User: The target is an Hsp20/alpha crystallin family protein from Actinomycetota, and the binder is an antibody Fv.

Target sequence: MPRRDLYVDWSRTRYVTRRESGFSPNIDVYYCGEPQRAIVKVDLAGVKLSEVGIEVSGRHLAIIGERHVQETEGRVYQQVEIPSGQFRRVVEFQVEVDAEAASATYEDGILRIELPLRDPSETTRRVPIGRK

Starting design: VH: EVQLVQSGAEVKKPGSSVKVSCKASGGSLLDYVISWVRQAPGQGLEWMGGIIPLFGTTNYAQKFQGRVTITADESTSTAYMELSSLRSEDTAVYYCARRKFEIIKDGYESWGQGTLVTVSS VL: NFMLTQPHSVSESPGKTVTISCTRSSGSIGRGSVYWYQQRPGSAPTTVIYRNKKRPSGVPDRFSGSIDSSSNSASLTISGLKTEDEADYYCQSRDKSGGHSVFGGGTKLTVL

Structure prediction before any mutation:
Amino acid sequence: MPRRDLYVDWSRTRYVTRRESGFSPNIDVYYCGEPQRAIVKVDLAGVKLSEVGIEVSGRHLAIIGERHVQETEGRVYQQVEIPSGQFRRVVEFQVEVDAEAASATYEDGILRIELPLRDPSETTRRVPIGRK
Amino acid sequence: EVQLVQSGAEVKKPGSSVKVSCKASGGSLLDYVISWVRQAPGQGLEWMGGIIPLFGTTNYAQKFQGRVTITADESTSTAYMELSSLRSEDTAVYYCARRKFEIIKDGYESWGQGTLVTVSS
Amino acid sequence: NFMLTQPHSVSESPGKTVTISCTRSSGSIGRGSVYWYQQRPGSAPTTVIYRNKKRPSGVPDRFSGSIDSSSNSASLTISGLKTEDEADYYCQSRDKSGGHSVFGGGTKLTVL
């Protein structure tokens, strides 16, 4: 077994530094029927829910916030891959959503947002997302 | 901790335009919803419109549609409201207000100090 | 489109409770969220109630908001009235269908 850190020659070790860079969290967006709604799942592991902002208007949803690193002064990083800092993610839906009926849950680091769709008969035009 | 500082009072002639600024200290405009509200002397509050800078979308009260333009400049953290074709009844204090995004994070308005615009001949 | 109607003025003695109504003219009061603002003379408005009944940090718990579907109205209630509560009070609601916002006409609260 290797010995404790006392035996590591720091003059040969390549250090990485943690940088605040911001990031865009991974998401899934899908549609359900009965009732017609959009579901957005956002991977926000390590984010405190009190630090998340959500805004919905028309066909847009924004998820914003910040993932903080724990203060770990005196550590020497070998690998730094978990993104941190501010995040902003915008989703544009195929149809208008009902902002006032939106609901959200946060469990196991996954933010799940349910957005009822507005009645499609109330719109004058419909186009698929991604062909517009 | 949000502070909104508006531009100073202006005196304008009928038919001209005014552009009122609202500078935010701290944070990015992209995190906020911004509204403009006016109050004529001795009168109540009147919503004029708003902007969601992150979406790039605006919404205006029908009364002001065609006369009001609301914009935001992220690089200077400043929102603007421009009202054209001014009339004497546009004499009012013009307020900006902003709120954080609200579904999970509680969002209520913080107001600027107001900008008096006087329209007189 | 809809209007929000408030009483022009209300008055009450220190220590008592006052309720200010905000009645929606068309469509259900529940279609939007109701906000309440306090404005003292010469000052910008401040939020005292948001999303029907929530209080911003620093607003005393003697301020409360409620919704009454049967009268199609919202109410701001101030208990334990203090002379510093003397101000104009405005309700506001947003119309979901157009993204528009509407203010009530305002209520002058006098504390005698």
């Amino acid at each position: 077994m290797p010995r404790r850190d006392l035996y590591v020659d720091w003059s040969r070790t390549r250090y990485v530094t943690r940088r605040e860079s911001g990031f865009s969290p991974n998401i899934d967006v899908y549609y359900c029927g009965e009732p017609q709604r959009a579901i957005v799942k956002v991977d926000l592991a390590g984010v405190k829910l009190s630090e998340v902002g959500i805004e919905v208007s028309g066909r847009h949803l924004a998820i914003i916030g910040e993932r903080h690193v724990q203060e770990t002064e005196g550590r020497v990083y070998q690998q730094v891959e978990i993104p941190s800092g501010q995040f902003r993610r915008v989703v544009e839906f195929q149809v208008e959503v009902d902002a006032e009926a939106a609901s959200a849950t946060y469990e196991d680091g996954i933010l799940r947002i349910e957005l009822p769709l507005r009645d499609p008969s109330e719109t004058t035009r419909r186009v698929p997302i991604g062909r517009k | 901790e949000v502070q909104l500082v508006q531009s100073g009072a202006e005196v304008k002639k009928p038919g001209s335009s005014v552009k009122v600024s609202c500078k935010a200290s701290g944070g990015s405009l992209l995190d906020y919803v911004i509204s403009w509200v006016r109050q004529a002397p001795g009168q109540g509050l009147e919503w004029m419109g708003g902007i969601i800078p992150l979406f790039g979308t605006t919404n205006y009260a029908q009364k002001f549609q065609g006369r009001v333009t609301i914009t935001a400049d992220e690089s200077t953290s400043t929102a603007y409201m421009e009202l054209s074709s001014l009339r004497s009844e546009d004499t009012a204090v013009y307020y900006c207000a902003r709120r954080k995004f609200e579904i999970i994070k509680d969002g209520y308005e913080s107001w600027g100090q107001g900008t008096l615009v006087t329209v007189s001949s | 489109n809809f209007m929000l109607t408030q009483p022009h003025s209300v008055s009450e003695s220190p220590g008592k409770t006052v309720t200010i109504s905000c009645t929606r003219s068309s469509g259900s009061i529940g279609r939007g969220s109701v906000y309440w603002y306090q404005q003292r003379p010469g000052s910008a408005p401040t939020t005292v109630i948001y999303r029907n009944k929530k209080r911003p940090s620093g607003v005393p718990d003697r301020f409360s908001g409620s919704i009454d579907s049967s009268s199609n109205s919202a109410s701001l209630t101030i208990s334990g009235l203090k002379t510093e509560d003397e101000a104009d009070y405005y309700c506001q609601s947003r119309d979901k269908s157009g993204g528009h916002s509407v203010f009530g006409g305002g209520t002058k609260l006098t504390v005698l």

How does this design sit on the target?

Advisor: The heavy chain covers a patch of strands. In CDR-H3, heavy F101 lies across target G53, I54, E55, A62 and I64, heavy R99 forms a salt bridge with target E55, and heavy E102 pairs its backbone with target I54. Heavy D31 in CDR-H1 bridges to target R88, while heavy L54 and F55 in CDR-H2 meet target V90. Light S33 and K96 reach a target loop at E100.

Numbering is sequential along each chain, with no antibody scheme applied. Both the structures and each mutation's effect on binding are computed, not measured.

User: What does heavy L30Q do?

Advisor: Predicted binding is about the same, so the starting design remains the reference, the best so far against which each mutation is compared. Leucine at this CDR-H1 position rests against target R88. Glutamine only grazes it, and heavy S28 loses its hydrogen bond to the same arginine. Neither contact appears to contribute much.

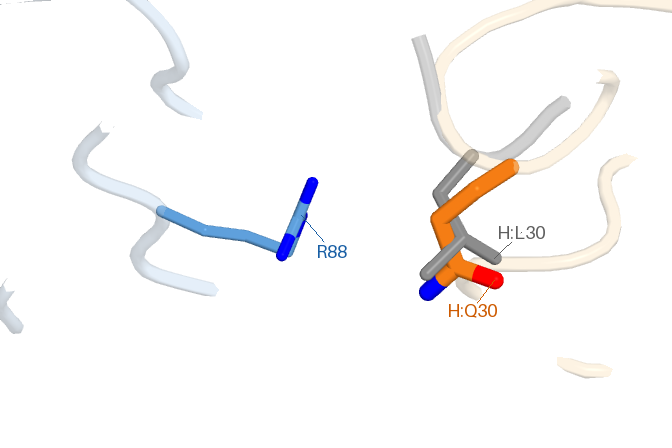
Heavy L30Q beside target R88, with the old side chain gray, the new one orange and the target blue. These views use one predicted model apiece and draw its polar contacts as dashes; the text goes by what most predictions agree on, which may be fewer bonds.

User: And heavy F55Y?

Advisor: It is predicted to impair binding severely, and the reference stands. The phenylalanine contacts target E55, S57, H60, L61, A62 and V90, whereas the tyrosine design cannot be placed reliably. Tyrosine adds only a hydroxyl, so this partly nonpolar patch may lack room for it or be a costly place to bury a polar group.

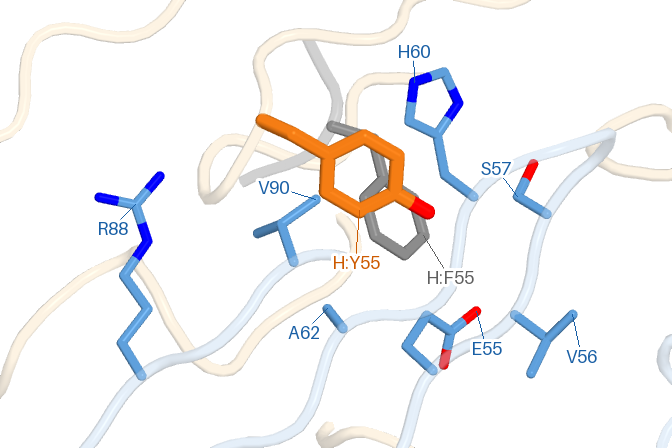
Heavy F55Y among target residues including S57, H60, A62 and V90.

User: What about heavy R99Y?

Advisor: The modelled interface deteriorates sharply, so arginine stays. It pairs with target E55 from the base of CDR-H3, and with tyrosine no dependable binding arrangement emerges. A neutral ring cannot replace that salt bridge, which plausibly leaves the target's carboxylate covered without adequate compensation.

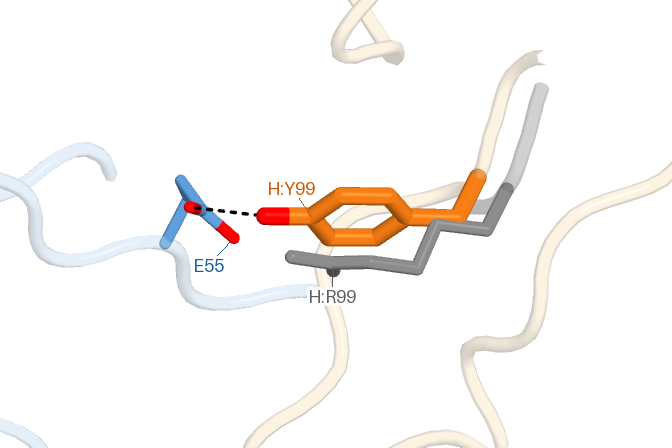
Heavy R99Y next to target E55.

User: How does heavy D31P fare?

Advisor: This mutation is predicted to impair binding greatly and is dropped. Aspartate sits against target I64 and forms a salt bridge with target R88; with proline, the antibody's placement becomes uncertain. Proline both removes the charge and constrains the CDR-H1 backbone, and either could be responsible.

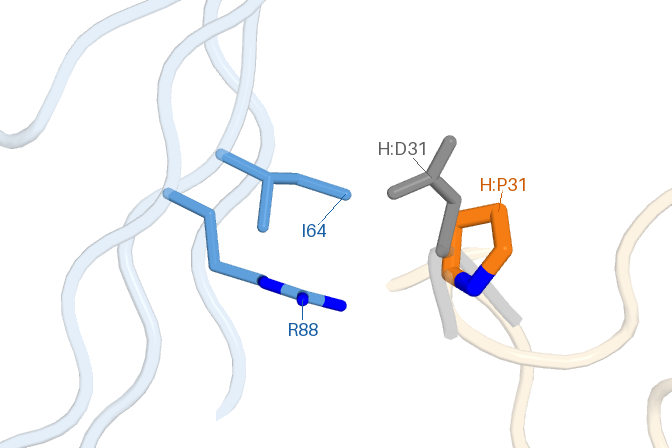
Heavy D31P with target I64 and R88.

User: And heavy D31S, at the same position?

Advisor: Again the modelled interface deteriorates badly, and the reference is unchanged. Serine is small, polar and free of proline's backbone restriction, yet this design has no trustworthy pose either. That points to the loss of aspartate itself, probably its charge pairing with target R88, as the shared problem.

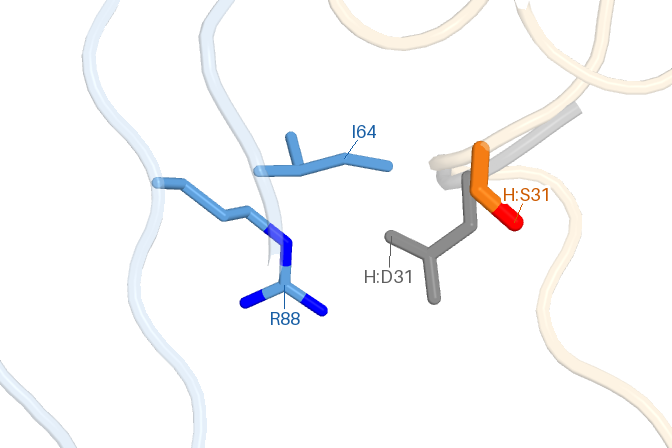
Heavy D31S near target I64 and R88.

User: What happens with heavy F101L?

Advisor: It is predicted to impair binding heavily, so phenylalanine is retained. The ring spans target G53, I54, E55, A62 and I64, while the leucine design finds no convincing position. Glycine has no side chain, so target G53 likely leaves a shallow surface that a flat ring covers better than a smaller, branched group. Being hydrophobic seems insufficient here.

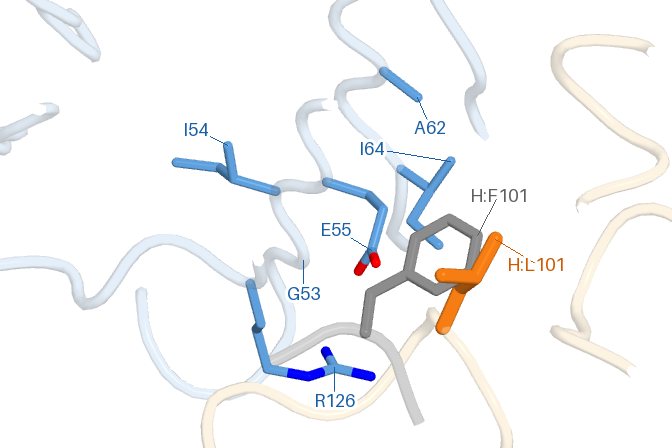
Heavy F101L with target residues including G53, I54, E55, A62 and I64.

User: What does heavy F55D do?

Advisor: The modelled interface deteriorates drastically, and the mutation is set aside. Where phenylalanine covers the patch around target H60, A62 and V90, aspartate yields no reliable complex. It presumably sacrifices nonpolar packing while bringing a negative charge near target E55. As with tyrosine, added polarity seems unwelcome.

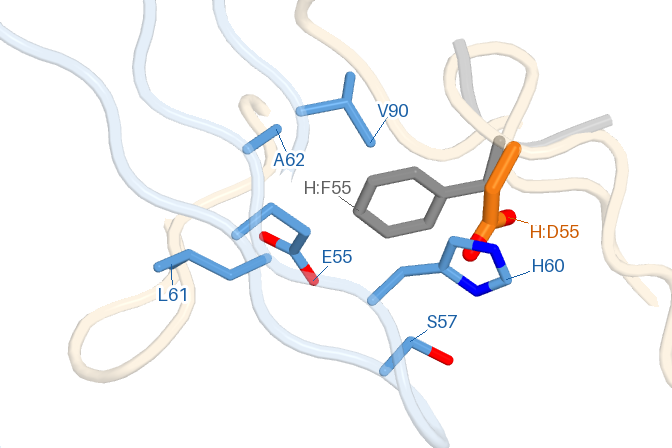
Heavy F55D, laid onto the reference pose, with target E55, S57, H60, L61, A62 and V90.

User: How about heavy F101W?

Advisor: Tryptophan is predicted to impair binding severely, leaving the reference as it is. Phenylalanine's fit over target G53 and its neighbours gives way to an uncertain pose. With leucine also faring poorly, the likely requirement is a particular size and shape, which the larger double ring exceeds.

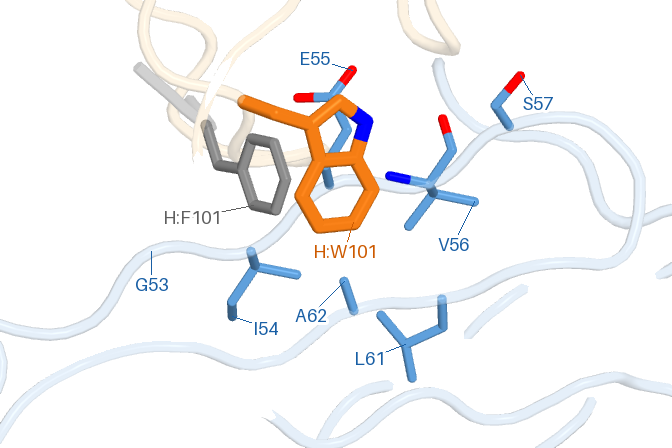
Heavy F101W, laid onto the reference pose, near target G53, I54, E55 and A62.

User: And heavy D31F?

Advisor: The modelled interface deteriorates steeply, so aspartate stays. Phenylalanine could in principle pack against target I64, but it cannot reproduce the salt bridge to target R88, and the design has no credible docking. Proline, serine and phenylalanine differ widely but all lack the negative charge, strengthening the inference that it matters.

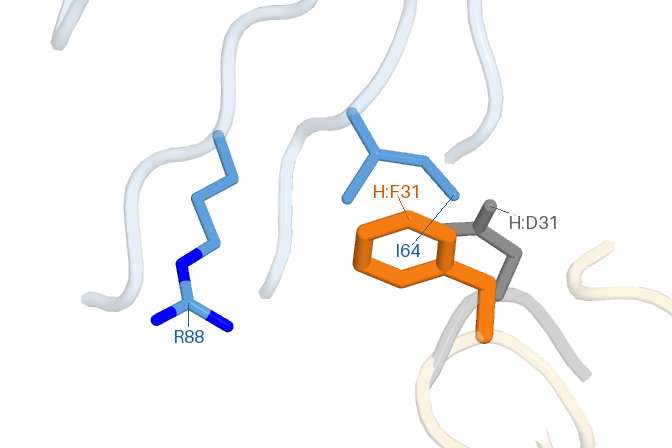
Heavy D31F alongside target I64 and R88.

User: What about light G98R?

Advisor: It is predicted to improve binding, and this design becomes the reference. Neither glycine nor arginine at this CDR-L3 position keeps a consistent contact with the target. Nearby, light K96 gains a backbone hydrogen bond to target E100, while light D95 comes close to that same glutamate, a potentially repulsive pairing. Replacing a flexible glycine may settle the loop, or the positive charge may offset the neighbouring acids, but the contacts do not establish a cause.

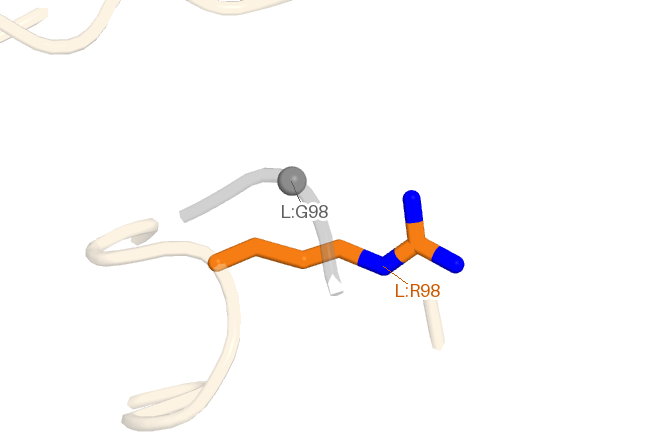
Light G98R, with no target residue close enough to be drawn.

User: What does heavy F55I do on that background?

Advisor: The modelled interface improves, and the mutation joins light G98R in the reference. Isoleucine keeps the contacts with target H60, A62 and V90 but gives up E55, S57 and L61. Elsewhere, heavy L54 gains packing against target R88 and heavy K105 against target G53, while heavy S28 loses its hydrogen bond to R88.

Unlike tyrosine and aspartate, isoleucine is wholly nonpolar. It may satisfy this patch while its smaller size lets neighbouring residues settle closer.

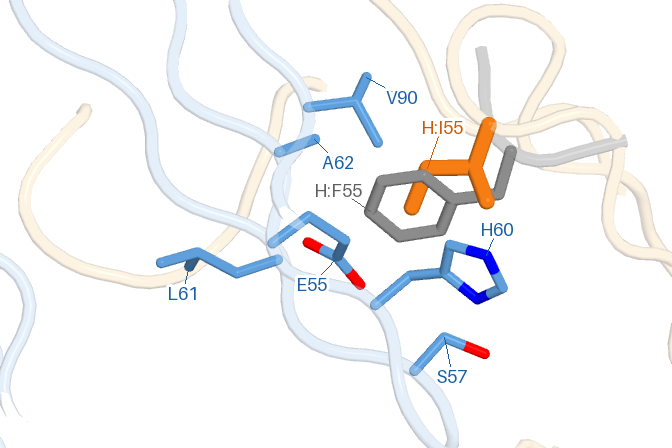
Heavy F55I with target E55, S57, H60, L61, A62 and V90.

User: How does heavy I104L fare?

Advisor: Predicted binding holds roughly level, so the reference keeps isoleucine. In CDR-H3, that residue touches target L49 and I54, whereas leucine touches target V52. The two equally sized side chains seem to trade one hydrophobic contact area for a comparable one.

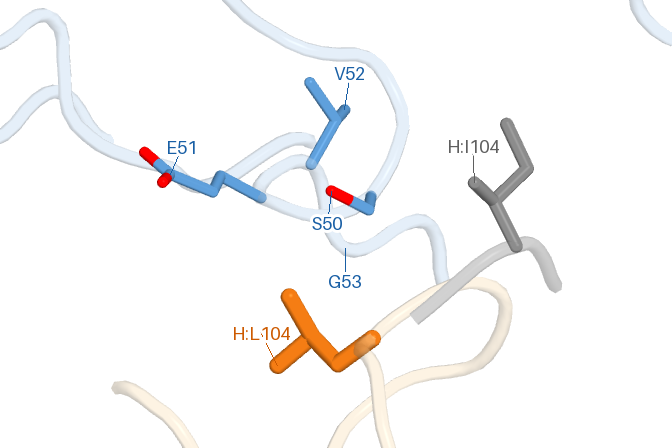
Heavy I104L, with the old binder laid onto the new pose, near target S50, E51, V52 and G53.

User: And heavy I103G?

Advisor: This mutation is predicted to improve binding and is carried into the reference. Isoleucine packs against target I54 and shares a backbone hydrogen bond with it; glycine merely brushes target L49, S50 and V52. Meanwhile, heavy I104 moves from target L49 and I54 onto V52, G53 and I64, and heavy I55 loses contact with target V90.

Since the mutated residue itself does less, the benefit is probably indirect. Glycine's flexibility and lack of bulk may let CDR-H3 seat its next side chain more favorably.

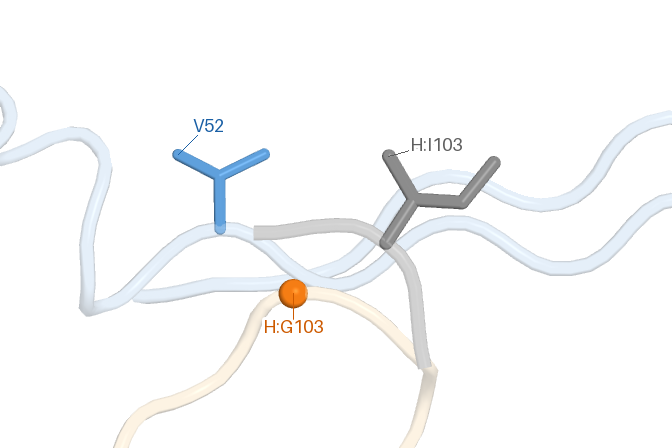
Heavy I103G, with the old binder laid onto the new pose, beside target V52.

User: What happens with heavy K105G?

Advisor: The modelled interface is about as good as before, and lysine stays. Both residues make the same backbone-to-backbone hydrogen bond with target S50, which needs no side chain and may explain the tolerance. Heavy I104 loses its contact with target I64 at no evident overall cost.

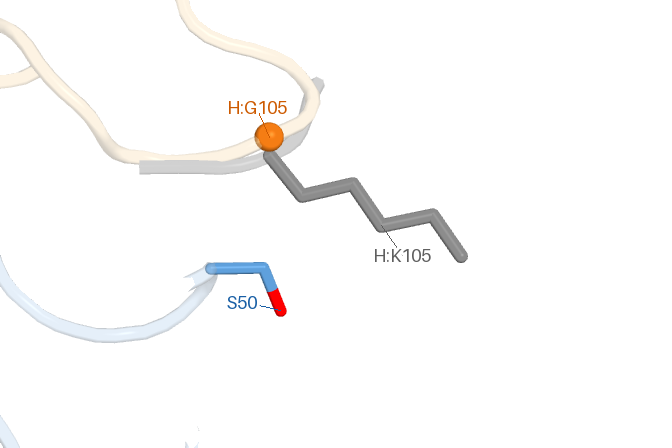
Heavy K105G next to target S50.

User: What does heavy I104L do now that its neighbour is glycine?

Advisor: It is again predicted to leave binding about unchanged, so the reference stands. Isoleucine now contacts target V52, G53 and I64; leucine keeps V52 and G53 but exchanges I64 for E51. Light S97 gains a backbone hydrogen bond to target R118, and heavy K105 loses its bond to target S50. These shifts may roughly cancel.

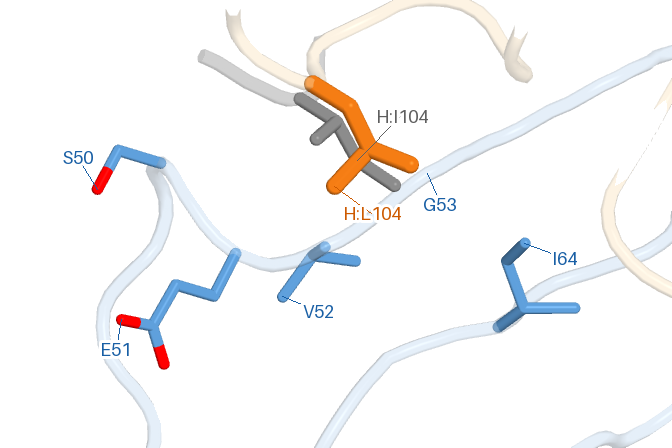
Heavy I104L with target S50, E51, V52, G53 and I64.

User: How about heavy E102V?

Advisor: The modelled interface deteriorates greatly, and glutamate is kept. Heavy E102 pairs its backbone with target I54 and makes a backbone hydrogen bond to target E55, despite lying near that residue's like charge. Valine only skims target G53 and I54. Heavy I104 also loses target V52, and light R31 loses a salt bridge to target E100.

Valine's branching near the backbone may disturb the loop shape that supports these bonds. Removing an apparent repulsion can cost more than it saves.

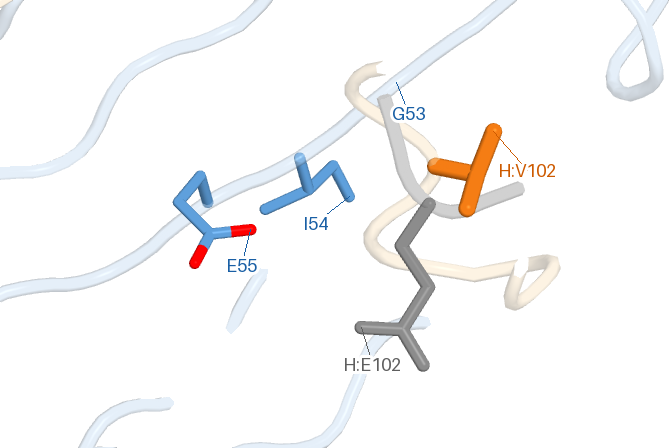
Heavy E102V near target G53, I54 and E55.

User: And heavy L54W?

Advisor: It is predicted to impair binding substantially and is not adopted. Leucine lies against target R88 and V90, and tryptophan extends this to I64 and R89. Heavy T57 gains packing with target H60, and heavy N59 a hydrogen bond to target S57, but heavy I55 loses both H60 and A62. The bulky ring may lever CDR-H2 out of a better fit, in which case the added contacts are poor substitutes for those displaced.

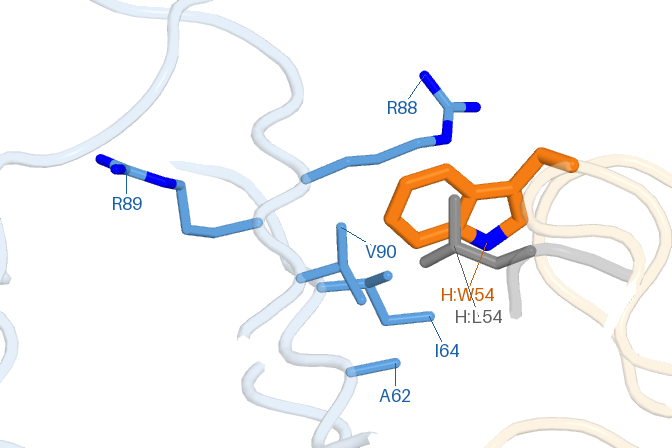
Heavy L54W among target A62, I64, R88, R89 and V90.

User: Which design is best overall?

Advisor: The one combining light G98R, heavy F55I and heavy I103G, which together are predicted to improve binding greatly over the start. Its interface is modelled with confidence.

Final design: VH: EVQLVQSGAEVKKPGSSVKVSCKASGGSLLDYVISWVRQAPGQGLEWMGGIIPLIGTTNYAQKFQGRVTITADESTSTAYMELSSLRSEDTAVYYCARRKFEGIKDGYESWGQGTLVTVSS VL: NFMLTQPHSVSESPGKTVTISCTRSSGSIGRGSVYWYQQRPGSAPTTVIYRNKKRPSGVPDRFSGSIDSSSNSASLTISGLKTEDEADYYCQSRDKSRGHSVFGGGTKLTVL

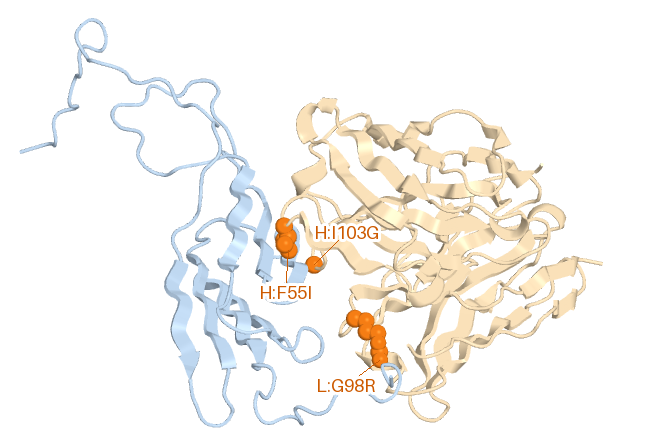
The whole final complex, with the target pale blue, the binder pale orange and the side chains that differ from the start as orange spheres.

User: What does this target want from a binder?

Advisor: The predictions favor a closely fitted nonpolar centre flanked by complementary charges. That means phenylalanine at heavy 101 over target G53, A62 and I64, aspartate at heavy 31 for target R88, and arginine at heavy 99 for target E55. Light R94 and R31 add salt bridges to target E55 and E100 respectively, though neither is tested by mutation.

In CDR-H2, they favor medium-sized aliphatic side chains: heavy L54 against target R88 and V90, and heavy I55 against target H60 and A62. In CDR-H3, they favor heavy E102 with its backbone paired to target I54, glycine at heavy 103, and isoleucine or leucine at heavy 104. Arginine is preferred to glycine at light 98, apparently indirectly, while heavy 30 tolerates glutamine and heavy 105 glycine.

They argue against removing the charge at heavy 31 or 99, adding polarity at heavy 55, shrinking or enlarging heavy F101, and placing valine at heavy 102 or tryptophan at heavy 54.